Redesigning a minibinder against a TlpA family protein

The target is a TlpA disulfide reductase family protein from Bacillaceae.

Target sequence: MEQTPSFCLKKYRTDESICLTDYKEKPVLIHLWVAWCPDCIREIPLIEQFHRSISSDDFVILTVNVTGREGTTEQRDKFIKNLSLSVPVLIDEGTTVYDQFGCQSVPTTILLDRKHNIIETYTDRNRFQDILSGISKQLAIRKA

Starting binder sequence: SNHISEDAKADLLRVLRILYRYFRNLDRDRMGDTPAAKREAERQFLAAAEQLQRDLFGDHARKIAQFQALVRQVLQ

Co-folded model of the target and the binder:
């Protein structure tokens, strides 16, 4: 049985590292993005608003900026500042986490259950409503 | 069983309130705190709730009726 990838990445403009294993027993949404991508720019504000609407005790949302696919860090930095993001922004090591999850495009959004199994992967072929539906189902599942 | 347990109803009500809050905040931020923004948020909430209903209960009529009562409770 192949295990779900795990990772530790630094938070944007900090020395703090966040590891997936920090969130044992919690479902996780991972959103991988770059600042030049129009679909990413449209989705990040929606993800941020959902993050503000839910407790991190119930559901974890992480975003990963795929530095190995970025254009300029100036464009990324300006985007983050303009939105005053509260959702964690983690910085990939090149494309390490992006490749570990088998991503083939940006944006890619990955939904993990409480055991951190990959339940669903969403791309630009999906609507944000598809992501919300996946999240809602994970929130509705009772703990054993 | 033909019934959603009381504990499961509490969990579902919590999820539904999160969804409603999300759409209310989203549309209020885009459109202002107006009756039109509230109507749009309610439409989006109902669509999301209907999808959750289908995912969880399929065509189980009694559980669907109980779930729909929870949805109405959120909108009151």

All structures and binding outcomes here are computed predictions, not experimental measurements.

Round 1. Changing binder asparagine 25 to threonine, aspartate 29 to glutamine and aspartate 55 to alanine gives a design far inferior to the start by the score. Positions 25 and 29, on helix 1, meet target Gln49 much as before. On helix 2, Ala55 loses the hydrogen bond to target Ser133 and most contact with Lys137. That is the likeliest cause, though the changes are not separated.

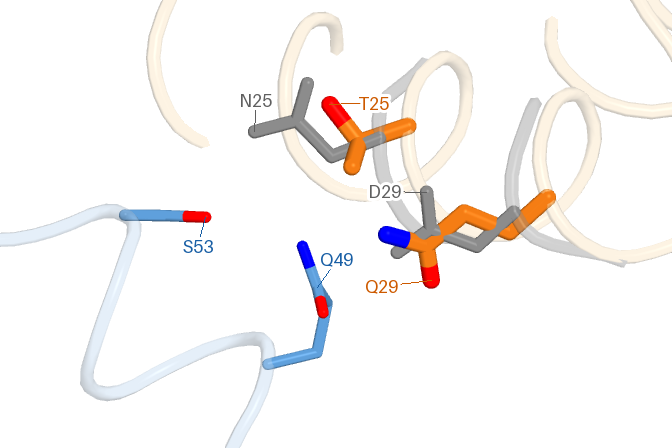
Binder asparagine 25 to threonine and aspartate 29 to glutamine, with old side chains gray, new ones orange, and target Gln49 and Ser53 blue. Dashes in these pictures mark polar contacts in a single prediction; the description keeps to bonds found in a majority of the models.

Round 2. Binder tyrosine 22 to phenylalanine, leucine 26 to tryptophan and leucine 52 to isoleucine are together far inferior by the score to the current lead, still the starting design. The binder shifts: Phe22 keeps only target Phe128, Trp26 leaves target Leu46 and Gln49, and Ile52 loses target Lys137. The bulky indole may not fit where leucine sat.

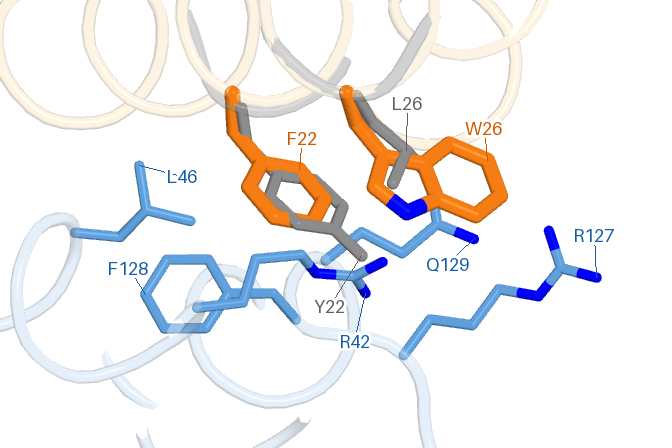
Binder tyrosine 22 to phenylalanine and leucine 26 to tryptophan near target Arg42, Leu46 and Phe128, with the old binder overlaid on the new pose.

Round 3. The binder changes are leucine 12 to phenylalanine, arginine 21 to glutamine and leucine 52 to methionine. By the score, the result is far inferior. Phe12 rests more fully against target Ala140 and Gln21 still grazes target Ser53, but on helix 2, Met52 loses target Lys137 and binder Leu56 loses target Ala140. Looser helix 2 packing may outweigh the gains.

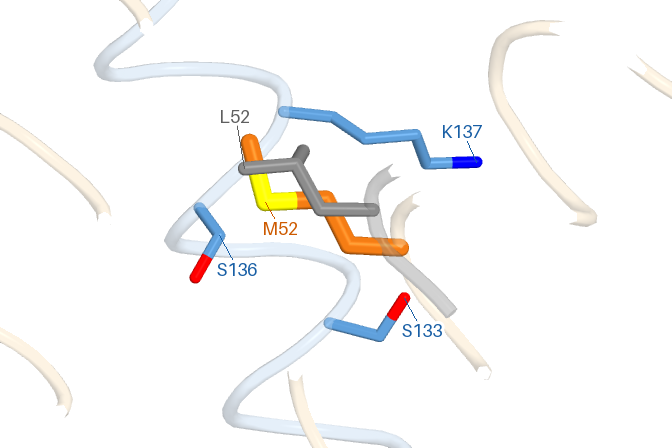
Binder leucine 52 to methionine beside target Ser133, Ser136 and Lys137.

Round 4. Binder arginine 14 to histidine scores about level with the current lead and is not kept. A salt bridge from helix 1 to target Asp58 gives way to a hydrogen bond and packing, suggesting that a polar partner can serve without a full positive charge.

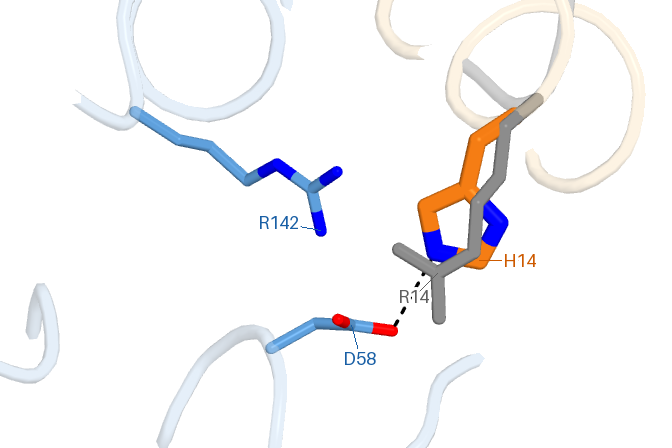
Binder arginine 14 to histidine with target Asp58 and Arg142.

Round 5. With binder leucine 19 changed to glutamine, the design is far inferior by the score. The leucine, midway along helix 1, only brushes target Ser136, whereas glutamine hydrogen-bonds to it and contacts Leu132. Elsewhere, contacts with target Gln49 and Arg142 are lost. Partly burying an amide may cost more than its hydrogen bond repays.

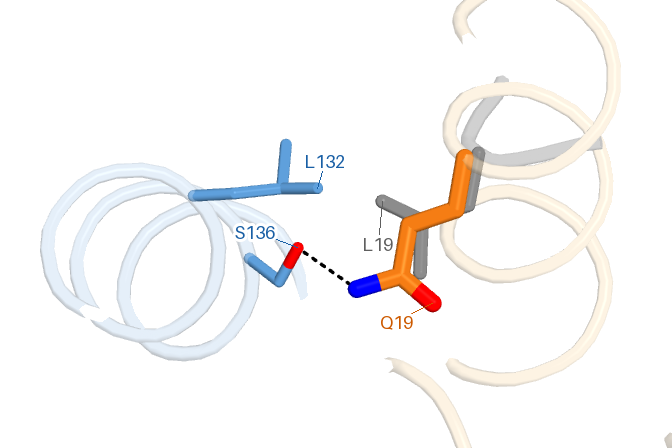
Binder leucine 19 to glutamine beside target Leu132 and Ser136.

Round 6. Binder isoleucine 18 to leucine proves far inferior by the score. Ile18 lies against target Phe50 and Ile54, while Leu18 meets target Gln49 and Phe50 in a shifted pose. Binder Tyr22 and Phe23 also lose packing. Since the two isomers are similarly hydrophobic, side-chain shape appears to matter here.

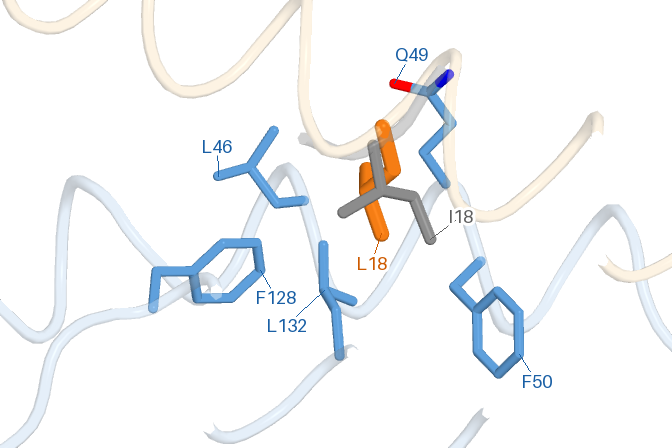
Binder isoleucine 18 to leucine near target Gln49, Phe50 and Leu132, with the old binder overlaid on the new pose.

Round 7. Binder isoleucine 18 to threonine, leucine 26 to valine and leucine 52 to arginine yield a design far inferior by the score. Its placement on the target is too uncertain for contacts to explain the result. Each change shrinks a nonpolar interface side chain or makes it more polar, which plausibly erodes packing.

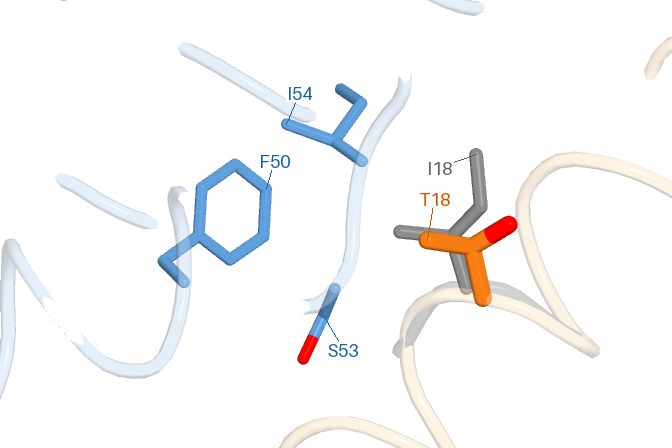
Binder isoleucine 18 to threonine near target Phe50, Ser53 and Ile54, with the variant superimposed on the earlier pose.

Round 8. On its own, binder tyrosine 22 to phenylalanine is superior by the score and becomes the current lead. The ring keeps its target neighbours Gln49, Phe50, Phe128 and Leu132, so shedding the hydroxyl may suit this largely nonpolar pocket. Binder Asp7 also gains a salt bridge to target Arg142, and binder Asp29 a hydrogen bond to target Gln49. The loss in round 2 therefore probably involves the accompanying changes.

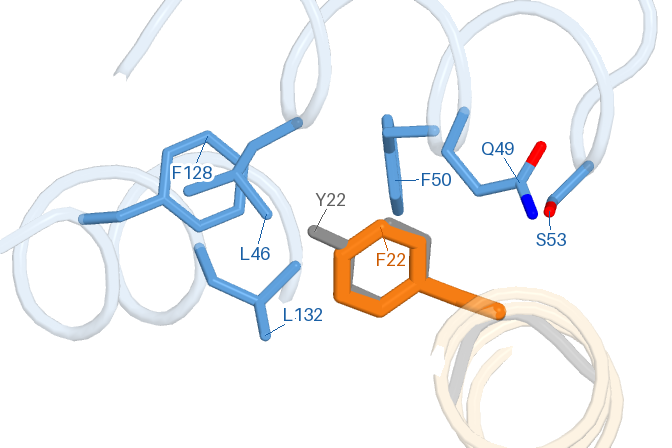
Binder tyrosine 22 to phenylalanine among target Gln49, Phe50, Phe128 and Leu132.

Round 9. Binder leucine 52 to methionine, now alone, is inferior to the current lead by the score. Leucine sits firmly against target Ser136 and Lys137, whereas methionine only skims Ser136 and Ala140. A branched side chain seems to fill this spot better than a flexible, linear one.

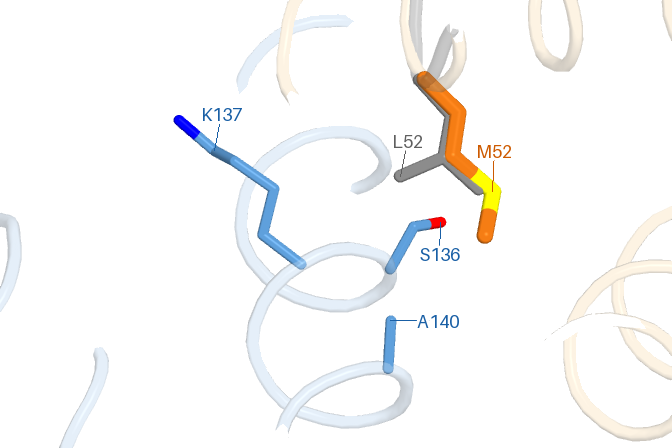
Binder leucine 52 to methionine with target Ser136, Lys137 and Ala140.

Round 10. Changing binder leucine 12 to isoleucine leaves the score essentially unchanged, and the current lead stands. Both isomers make only glancing contact with target Ala140, so branching appears to matter little at this edge of the interface.

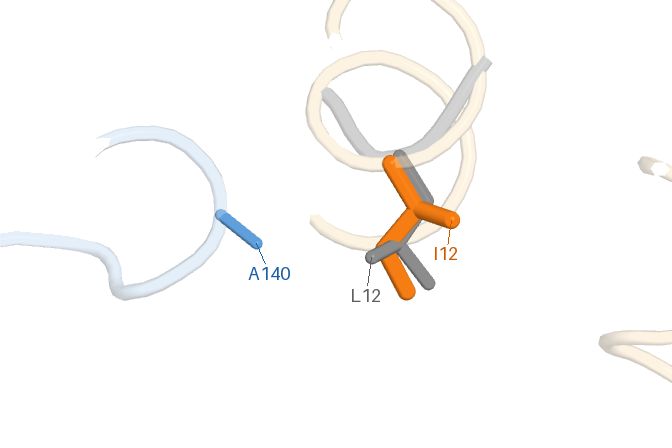
Binder leucine 12 to isoleucine beside target Ala140.

Round 11. Binder asparagine 2 to isoleucine is comparable by the score and is not adopted. Neither side chain engages the target steadily from this N-terminal loop, so the added hydrophobic surface has no apparent partner.

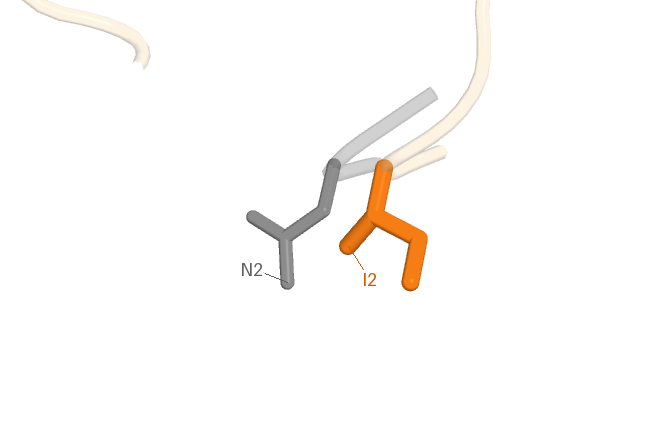
Binder asparagine 2 to isoleucine, with no target residue close enough to draw.

Round 12. Binder alanine 8 to glutamate, valine 15 to threonine and proline 35 to glutamate roughly tie with the current lead, which stays. Glu8 makes fuller contact with target Arg142, while position 35 stays out of the interface. Thr15 keeps valine's contacts with target Ser136 and Leu139, loses Ala140, and hydrogen-bonds to the Leu139 backbone. The effects may be small or may cancel.

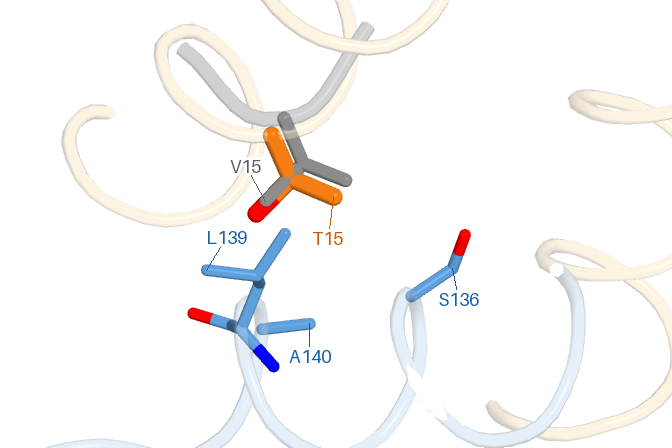
Binder valine 15 to threonine with target Ser136, Leu139 and Ala140.

Round 13. After binder arginine 62 changes to glutamate, the score is about the same, and the change is dropped. This helix 3 position has no lasting target contact with either charge, which probably explains its tolerance.

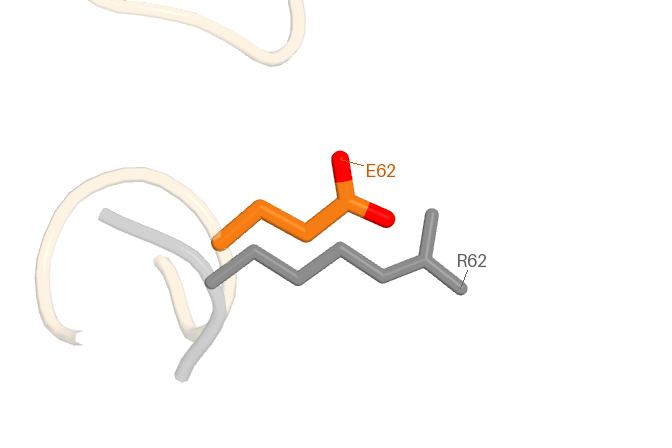
Binder arginine 62 to glutamate, with no target residue near enough to show.

Round 14. Binder phenylalanine 22 to isoleucine is far inferior by the score. Ile22 touches target Phe50 and Ser53 but no longer reaches Gln49, Phe128 or Leu132, and the polar contacts gained in round 8 disappear. Spanning this pocket seems to take a broad ring, beyond simple hydrophobicity.

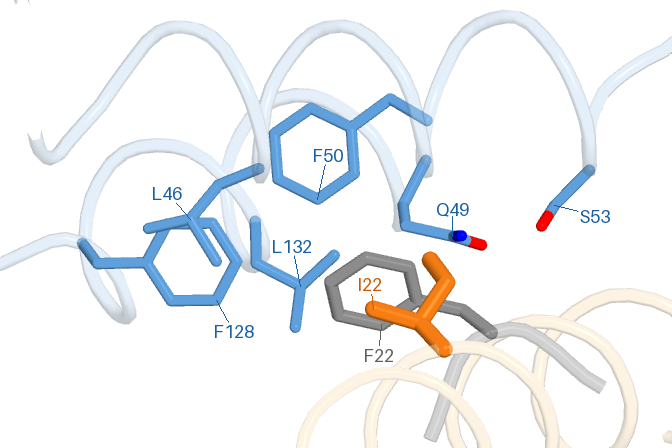
Binder phenylalanine 22 to isoleucine among target Phe50, Ser53, Phe128 and Leu132.

Round 15. Binder leucine 12 to isoleucine, valine 15 to threonine and aspartate 27 to methionine are jointly superior by the score, and all enter the current lead. Thr15, similar in shape to valine, retains target Ser136, Leu139 and Ala140 and adds a hydrogen bond to the Ala140 backbone. Binder Leu52 also gains contact with that alanine. Ile12 remains peripheral, and position 27 has no stable target partner. The hydrogen bond may help, but Thr15 also appears in the level result of round 12, and no single change can be credited.

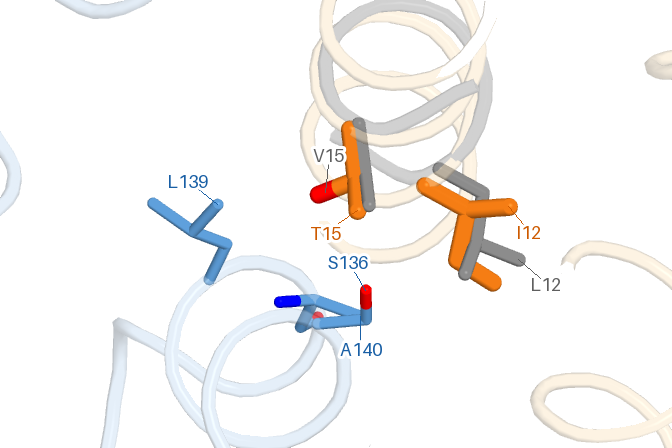
Binder valine 15 to threonine and leucine 12 to isoleucine beside target Ser136, Leu139 and Ala140.

Round 16. Changing binder phenylalanine 23 to valine makes the design inferior by the score. The ring leans on target Leu132, whereas valine holds no consistent contact and is presumably too short to cover this hydrophobic surface.

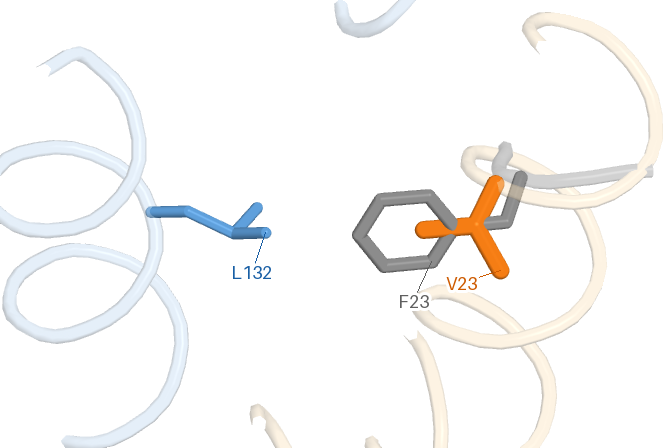
Binder phenylalanine 23 to valine beside target Leu132.

Round 17. The binder changes are isoleucine 18 to valine, leucine 52 to serine and leucine 56 to phenylalanine, and the design is far inferior by the score. Val18 keeps target Phe50 and Ile54 and adds Leu139, and Phe56 settles against target Lys137 and Ala140. Ser52, however, loses target Ala140 and scarcely reaches Ser136. Lost packing at position 52 would agree with round 9, though the other changes may contribute.

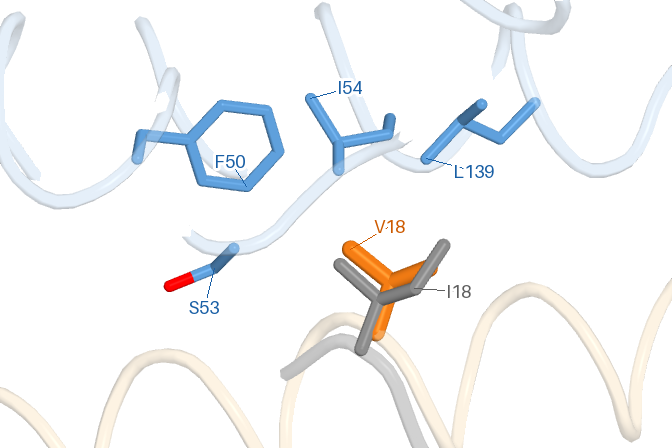
Binder isoleucine 18 to valine with target Phe50, Ile54 and Leu139.

The best design overall comes from round 15 and is far superior to the start by the score, with a confidently predicted interface. It carries Ile12, Thr15, Phe22 and Met27.

Final binder sequence: SNHISEDAKADILRTLRILYRFFRNLMRDRMGDTPAAKREAERQFLAAAEQLQRDLFGDHARKIAQFQALVRQVLQ

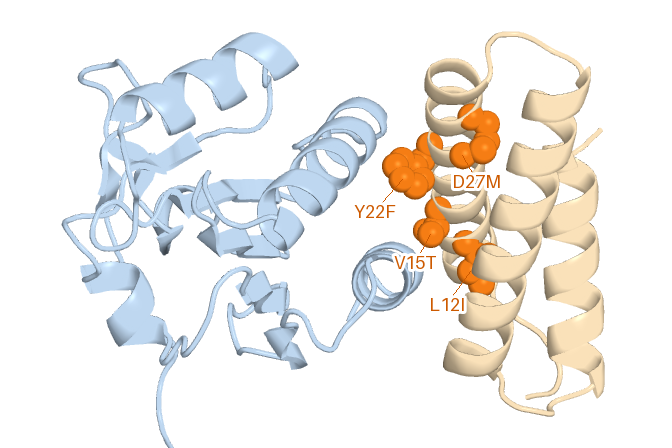
The final complex, with the target pale blue, the binder pale orange and side chains that differ from the start as orange spheres.

The predictions favor a binder whose helix 1 covers the target's hydrophobic patch at Phe50, Ile54, Phe128 and Leu132. On the binder, that means isoleucine at 18, leucine at 19 and phenylalanine at both 22 and 23. A small branched residue at 15 fits against target Ser136, Leu139 and Ala140, where threonine can also hydrogen-bond to the backbone. Helix 2 is best served by leucine at 52. Binder Leu26 against target Leu46 and binder Asp55 bonded to target Ser133 also look worth keeping, though the evidence comes only from combined changes.

Binder positions 2, 12, 14 and 62 tolerate the single changes tried. For predicted binding, avoid replacing the rings at 22 and 23 with smaller aliphatic groups, putting an amide at 19, or altering the branching at 18 or 52, even when hydrophobicity is preserved.